Biochemist: A methionine on our target, an SCP2 domain-containing protein from Gammaproteobacteria, lies against both helices of a 93-residue minibinder.

The target sequence is MANPIIEKLQARFDTSAAQDMDDVFQFLFDDTDDYYLIVKNGNLDVKQGEHDDPSVTLSMSTDTLKGIMNGEVNGMTAFMTGKLKASGNVMLATKLTSLFPTT

The starting binder is SLTSQIAPLEARLARLNAIAKRQFAENNKVLKKIIALREELAEGGGKNAKEIEKRIAKLKKKIMKLFVPYNKHDQAAAATRREIERLEAELAA

This is the structural model for those sequences.
């Protein structure tokens, strides 16, 4: 069945913010299944599992992701406090709130 | 005219994207240094732990200086793109 946090991502996706993007966001969660997001030219495709060559890999709890999506946690702050771990093109994490804006 | 309004916005968007792309790369380099130093601390740091912590603190200050202008240019690019889209939609109507 669909994962609630992933359904929230799909519902909040901002196609304008995703223009000129061609990136794969790999999410590694400590409290649910892993997913990757293919963000290409205003389109979002969400897959369960691990991608072979993600642009960025982000490790966090679903609570941390919710906080970032809701604007309660800045992605840079989450990185600075260790709530978000990143590898690859790590600045892409700062795009999450523009790609998936609150409300 | 709508067409005459769009051309300068496209030029502005190109400039902002170029600046933001360069600043994105600069920020990425600093963040990667912080990640590497945190991994070194996690591996025990040893007698160097205090020096590594000082280096991390310095890099955190550096990223704060680098991130603000990046964010400003990235936000301006996003706003410019939305205005272009608005005008293009109006032109198509």
């Amino acid at each position: 069945m669909a994962n609630p946090i992933i359904e929230k991502l799909q519902a909040r996706f901002d196609t304008s913010a995703a223009q000129d993007m061609d990136d794969v966001f790999q999410f590694l969660f400590d409290d649910t299944d892993d997913y990757y997001l293919i963000v290409k030219n205003g389109n979002l495709d969400v897959k369960q599992g691990e991608h072979d060559d993600p642009s960025v890999t982000l490790s966090m709890s679903t609570d941390t992701l919710k906080g970032i999506m809701n604007g309660e946690v800045n992605g840079m702050t989450a990185f600075m406090t260790g709530k978000l771990k990143a590898s690859g093109n790590v600045m892409l994490a700062t795009k999450l709130t523009s790609l998936f804006p609150t409300t | 005219s709508l067409t005459s309004q769009i051309a300068p916005l496209e030029a502005r968007l190109a400039r902002l994207n170029a600046i933001a792309k360069r600043q994105f790369a600069e920020n990425n380099k600093v963040l990667k240094k912080i990640i590497a130093l945190r991994e070194e601390l996690a591996e025990g740091g040893g007698k160097n732990a205090k020096e590594i912590e000082k280096r991390i603190a310095k890099l955190k200050k550096k990223i704060m200086k680098l991130f603000v202008p990046y964010n400003k240019h990235d936000q301006a690019a996003a706003a410019t793109r939305r205005e272009i889209e608005r005008l293009e939609a109006e032109l198509a109507a």

How should I read the comparisons?

Structural biologist: The structures and the changes in binding are all computed, not measured. Each design mutates the template, meaning the best binder so far, and is compared with it.

Biochemist: Should N27T be avoided?

Structural biologist: Yes, predicted binding drops. Asn27, on binder helix 1, rests against that methionine, target Met91. The shorter, branched threonine may fit less well, but the design has no reliable pose to confirm this.

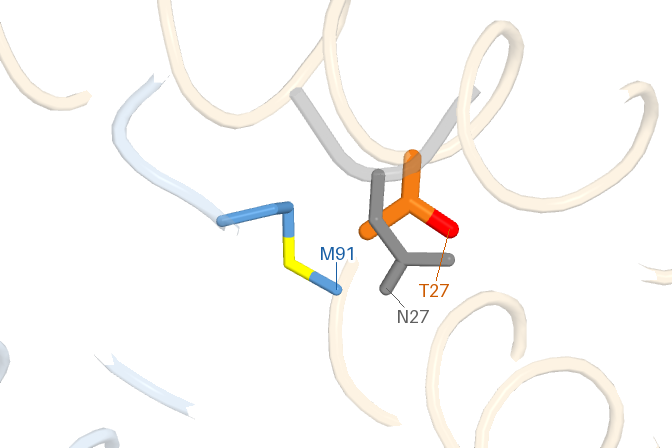
N27T laid onto the template's pose, with the old side chain gray, the new one orange and target Met91 blue. Only one of the repeated predictions is pictured each time, with dashes for its possible hydrogen bonds; only those that persist from model to model count as bonds in the text.

Biochemist: Following N28Y, how does the binder compare with the template?

Structural biologist: It is predicted to bind far worse. Asn28 on helix 1 hydrogen-bonds to target Asn89 and the backbone of Val90 and Met91, and also packs against Met91. Tyrosine's placement is uncertain, but its large ring probably cannot reproduce the amide's close polar fit.

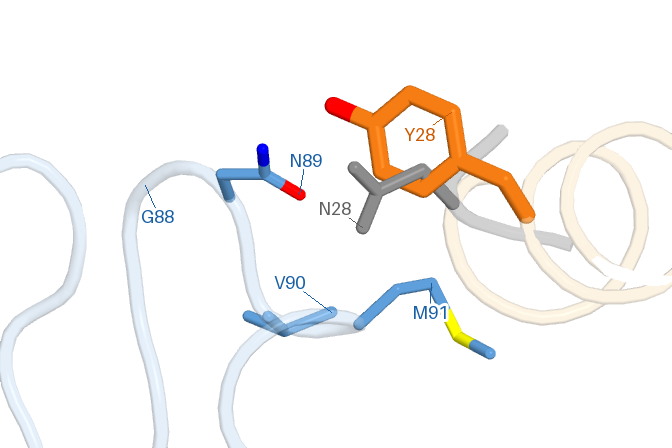
N28Y beside target Gly88, Asn89, Val90 and Met91.

Biochemist: What consequence does E85M have?

Structural biologist: Essentially none for predicted binding, so the template stays. On binder helix 2, Glu85 hydrogen-bonds to target Ser16, whereas methionine simply lies against it. Either contact seems to serve.

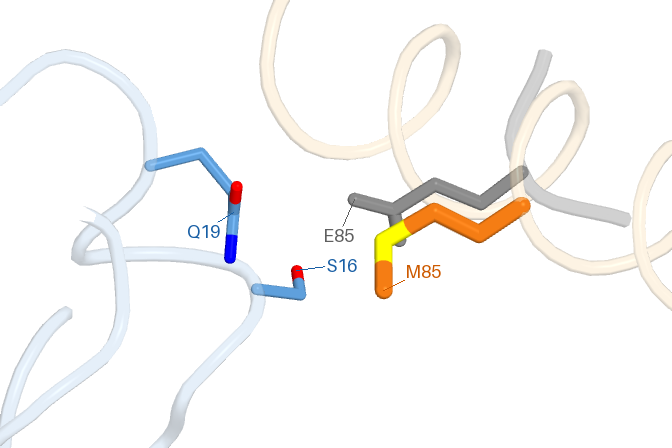
E85M near target Ser16 and Gln19.

Biochemist: What verdict would you give R38I?

Structural biologist: Unfavourable; modelled binding goes down. Arg38 on helix 1 donates hydrogen bonds to the backbone of target Phe79 and Met80 and leans on Met80. An isoleucine side chain cannot make those bonds, which may matter in this template, though no dependable pose emerges.

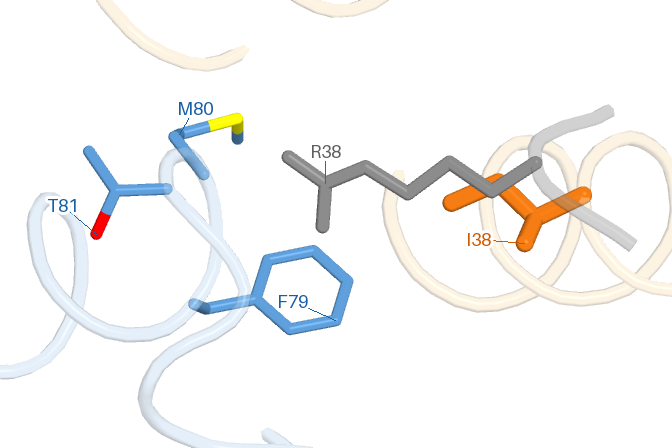
R38I with target Phe79, Met80 and Thr81.

Biochemist: Should R38K together with D74E be avoided?

Structural biologist: Yes, binding is expected to fall. Both charges are preserved, but altered reach could disturb Arg38's hydrogen bonds or the salt bridge from Asp74, on helix 2, to target Lys95. The new contacts are uncertain, and neither mutation can be singled out.

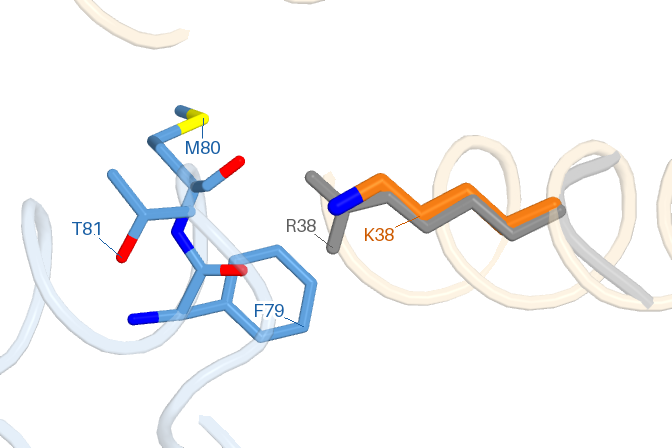
R38K overlaid on the template's pose, by target Phe79, Met80 and Thr81.

Biochemist: With L31G and R82Y, how does the design compare?

Structural biologist: It binds worse than the template in the prediction. Leu31 on helix 1 nestles among target Met76, Phe79, Val90 and Met91, while Arg82 on helix 2 only grazes target Ser16. Glycine would remove hydrophobic packing and may loosen the helix, but the pose is unresolved and the tyrosine could also contribute.

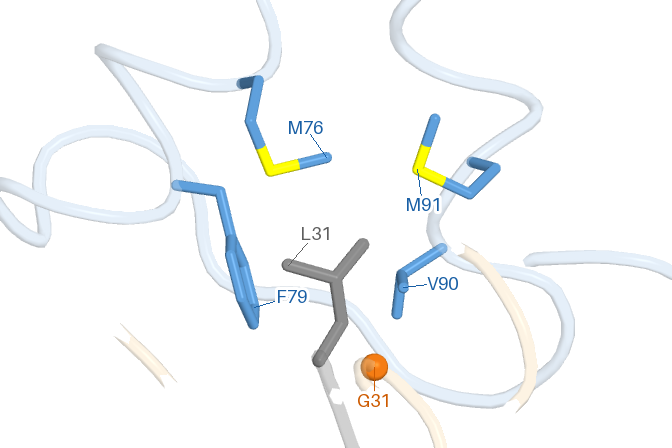
L31G among target Met76, Phe79, Val90 and Met91.

Biochemist: What do L31S and Y70W do to binding?

Structural biologist: Predicted binding becomes much weaker. Small, polar serine seems a poor substitute in Leu31's hydrophobic patch, and tryptophan may crowd target Met91 where Tyr70 meets it from helix 2. No trustworthy arrangement emerges, and the two effects cannot be separated.

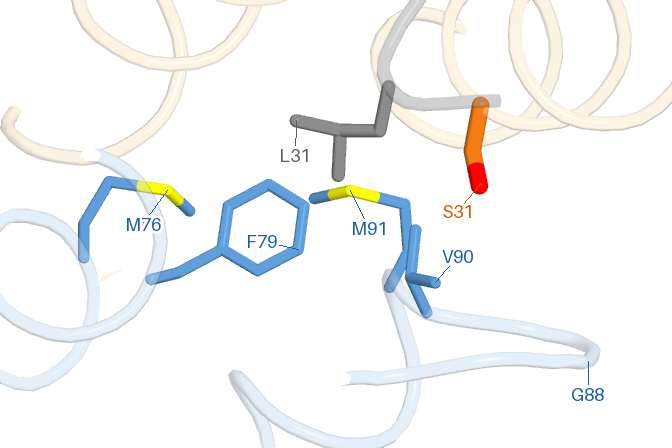
L31S with target Met76, Phe79, Gly88, Val90 and Met91.

Biochemist: What is your verdict on F24W?

Structural biologist: Strongly unfavourable; computed binding falls steeply. Phe24 on helix 1 sits against target Asn89, Met91 and Leu92. There may be no room for the larger indole, although the model cannot place this design with confidence.

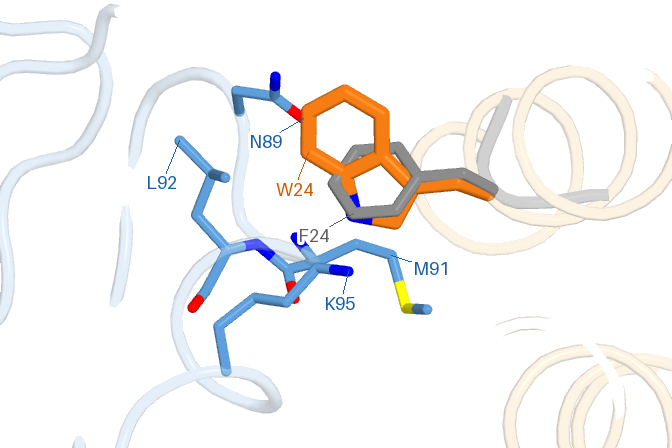
F24W superimposed on the template's pose, with target Asn89, Met91, Leu92 and Lys95.

Biochemist: Should R38M be avoided?

Structural biologist: As a lone mutation in this template, yes; predicted binding drops. Methionine is long and flexible but cannot replace arginine's hydrogen bonds to the target backbone at Phe79 and Met80. That is a plausible cost here, with the new pose in doubt.

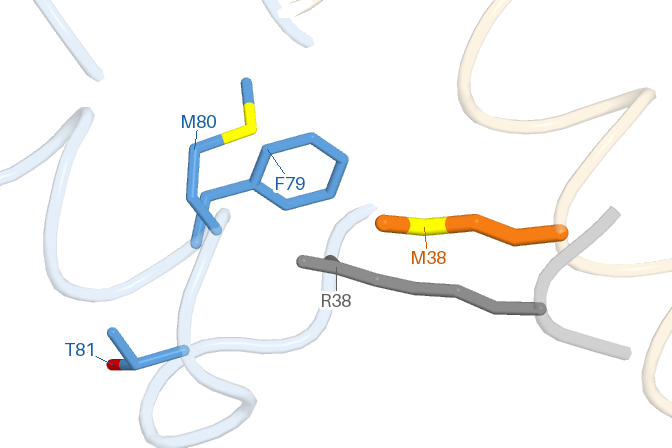
R38M beside target Phe79, Met80 and Thr81.

Biochemist: Following K32H, how does the binder compare with the template?

Structural biologist: It is predicted to bind comparably. Lys32 on helix 1 just brushes target Gly88, whereas histidine hydrogen-bonds to that glycine's backbone and rests on target Val90. The added contacts bring no clear advantage, so the template is unchanged.

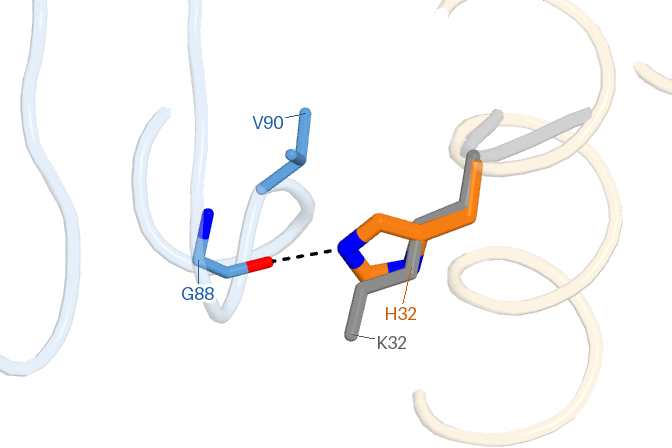
K32H next to target Gly88 and Val90.

Biochemist: What consequence does R82L have?

Structural biologist: Modelled binding becomes weaker. Binder Arg82 has only marginal contact with target Ser16, and leucine's position is uncertain, so the contacts do not explain the loss.

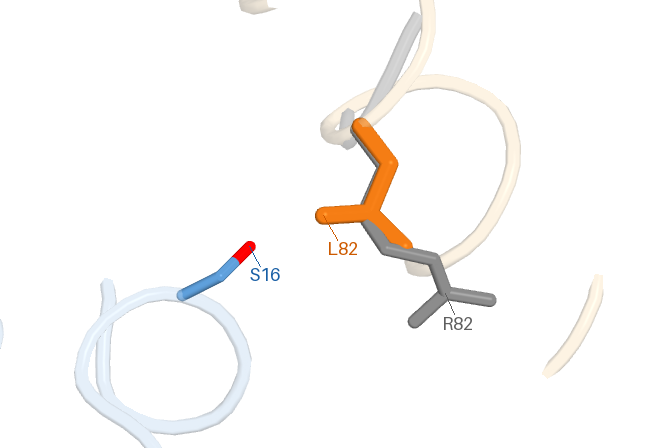
R82L laid onto the template's pose near target Ser16.

Biochemist: What verdict would you give A78L?

Structural biologist: Very favourable; predicted binding rises sharply. Ala78 on helix 2 makes no lasting contact with the target, while leucine reaches target Ser16 and Ala17. Binder Gln75 also gains a hydrogen bond to target Ser98. The larger nonpolar side chain probably fills a gap and helps seat the helix. This design becomes the template.

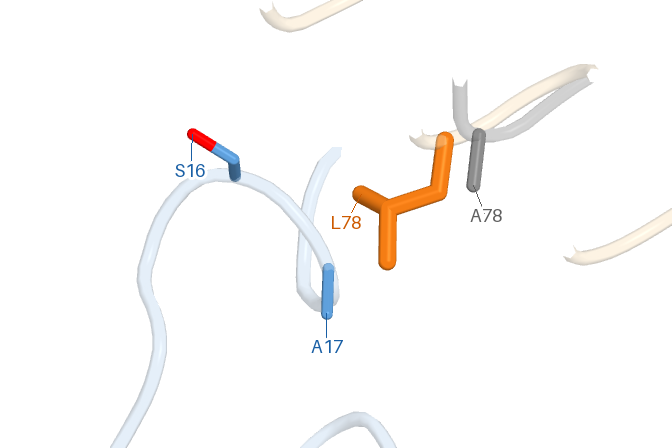
A78L with target Ser16 and Ala17.

Biochemist: Should F24S be avoided?

Structural biologist: No, it boosts predicted binding. Phenylalanine's packing against target Asn89, Met91 and Leu92 gives way to a faint touch on Met91, so the contacts alone do not explain the gain. Taken with the tryptophan result, it suggests that bulk is unwelcome here. Ser24 joins Leu78 in the template.

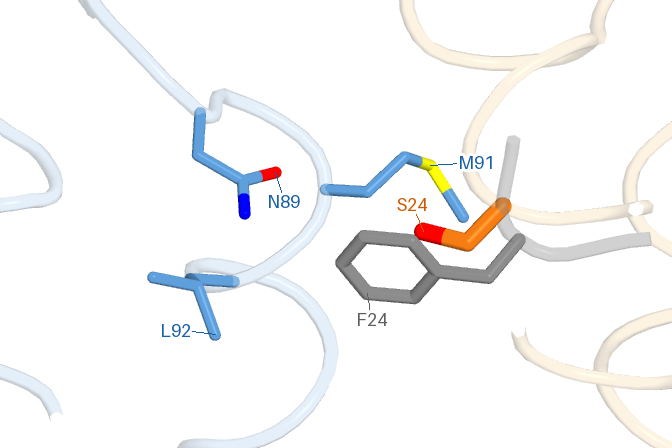
F24S beside target Asn89, Met91 and Leu92.

Biochemist: After L78S, how does the design compare?

Structural biologist: It is expected to bind worse than the template. Serine loses leucine's hold on target Ser16 and Ala17, and binder Arg81 no longer packs against Ser16. This supports the idea that position 78 needs enough bulk to span the gap. Leucine stays.

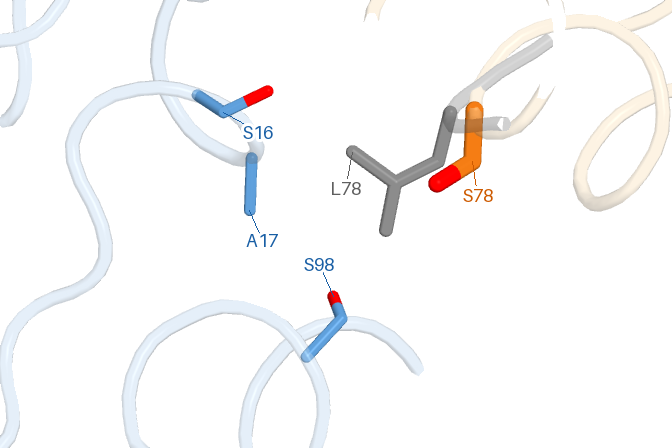
L78S with target Ser16, Ala17 and Ser98.

Biochemist: What effect does K60M have?

Structural biologist: Little or none; computed binding is about the same. Lys60 on helix 2 lies against target Met80 and hydrogen-bonds to its backbone. Methionine keeps only the packing, which suggests that the bond is dispensable. The template retains lysine.

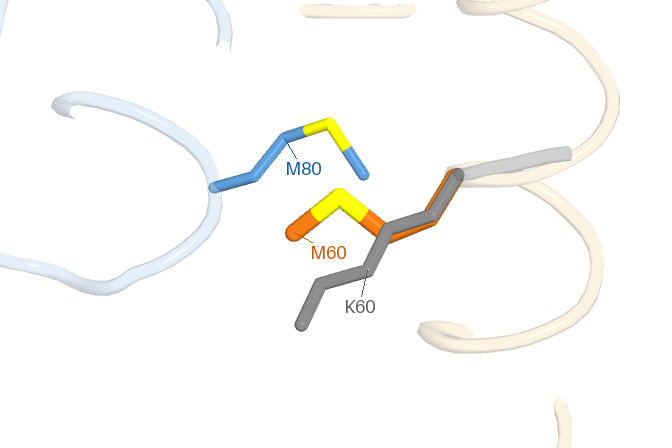
K60M next to target Met80.

Biochemist: How would you judge N27M with R81H?

Structural biologist: Very unfavourable; predicted binding goes far down. Binder Met27 still touches target Met91, as asparagine does. On helix 2, Arg81 packs against target Ser16 and Gln19 and forms a salt bridge with Asp20, but the shorter, mostly neutral histidine keeps only Gln19. Binder Asn17 also loses its hydrogen bond to Asp20, and Met91 loses binder Phe67 while gaining Ser24. Releasing Asp20 is a plausible cause, though neither mutation is isolated.

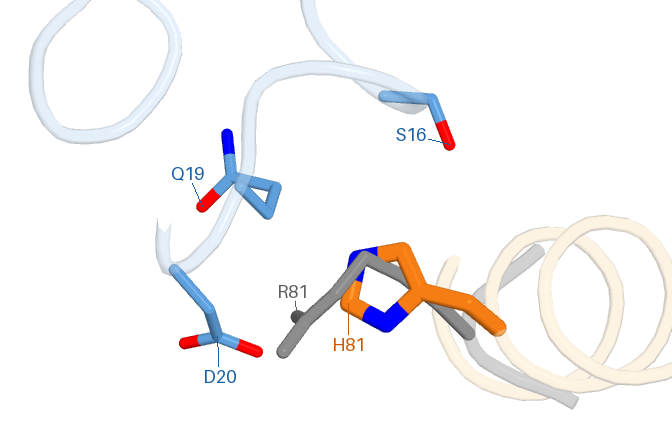
R81H with target Ser16, Gln19 and Asp20.

Biochemist: Should K32H combined with R38M be avoided?

Structural biologist: No, the pair improves predicted binding, and both enter the template. His32 turns lysine's glancing contact with target Gly88 into a backbone hydrogen bond. Met38 gives up arginine's hydrogen bonds and only skims target Phe79, Met80 and Gly82. In the starting binder, K32H alone is neutral and R38M alone is harmful, so the benefit may depend on their pairing or on the presence of Ser24 and Leu78. The contacts do not settle which.

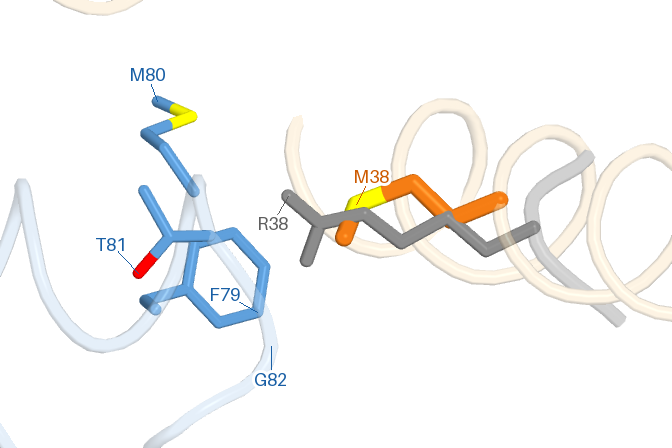
R38M near target Phe79, Met80, Thr81 and Gly82.

Biochemist: Following D74E and R81K, how does the binder compare with the template?

Structural biologist: It is predicted to bind worse. Asp74's salt bridge to target Lys95 dwindles to a slight touch with glutamate. Lys81 hydrogen-bonds to the backbone of target Gln19, replacing arginine's packing there and its salt bridge to Asp20. Binder Asn17 loses its bond to Asp20 too. Geometry appears to matter as well as charge, but either mutation could be responsible.

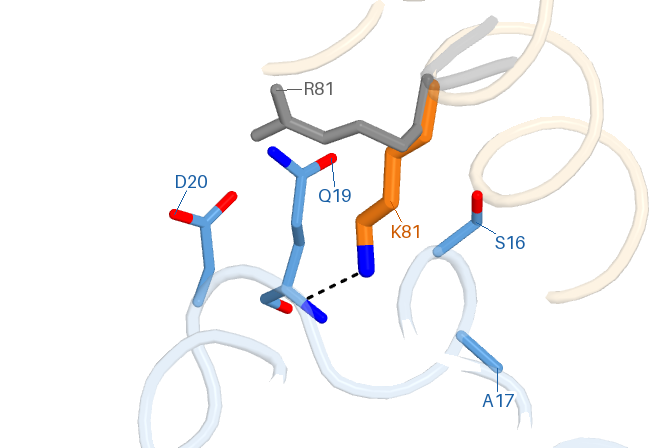
R81K beside target Ser16, Ala17, Gln19 and Asp20.

Biochemist: Which design ranks best overall?

Structural biologist: The one carrying F24S, K32H, R38M and A78L. It is predicted to bind far better than the start, with a confidently modelled interface.

Its sequence is SLTSQIAPLEARLARLNAIAKRQSAENNKVLHKIIALMEELAEGGGKNAKEIEKRIAKLKKKIMKLFVPYNKHDQAALATRREIERLEAELAA

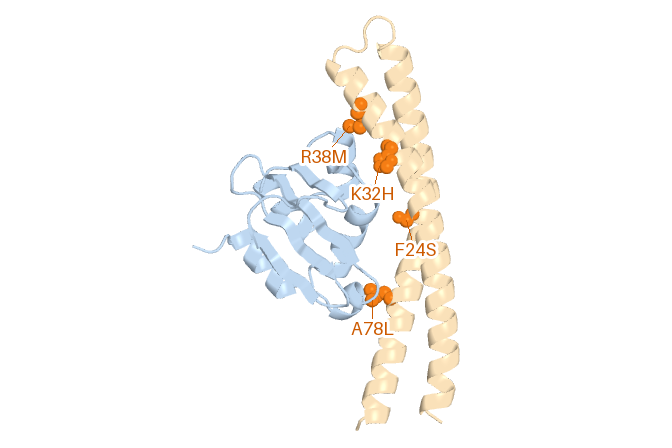
The whole final complex, with the target pale blue, the binder pale orange and side chains that differ from the start as orange spheres.

Biochemist: So what does this target want from a binder?

Structural biologist: The predictions favour a hydrophobic centre with well-placed polar contacts around it. Binder Leu31, Phe67, Tyr70 and Asn27 surround target Met91, while binder Ile34 and Ile35 cover target Phe79. On helix 1, they favour a small residue at 24 and asparagine at 28, whose amide bonds to the target backbone. His32 and Met38 help as a pair in the improved template, though neither helps alone in the starting one.

On helix 2, they favour leucine at 78 against target Ser16 and Ala17, aspartate at 74 for target Lys95, and arginine at 81 for target Asp20. Binder Arg82, which pairs with target Asp14 in the final model, is also worth keeping, while positions 60 and 85 tolerate methionine.

They disfavour large aromatics at 24 and 28, threonine at 27 and small side chains at 78. On the less certain evidence of paired mutations, they also argue against shrinking Leu31 or reshaping the salt bridges, even when the charge is kept.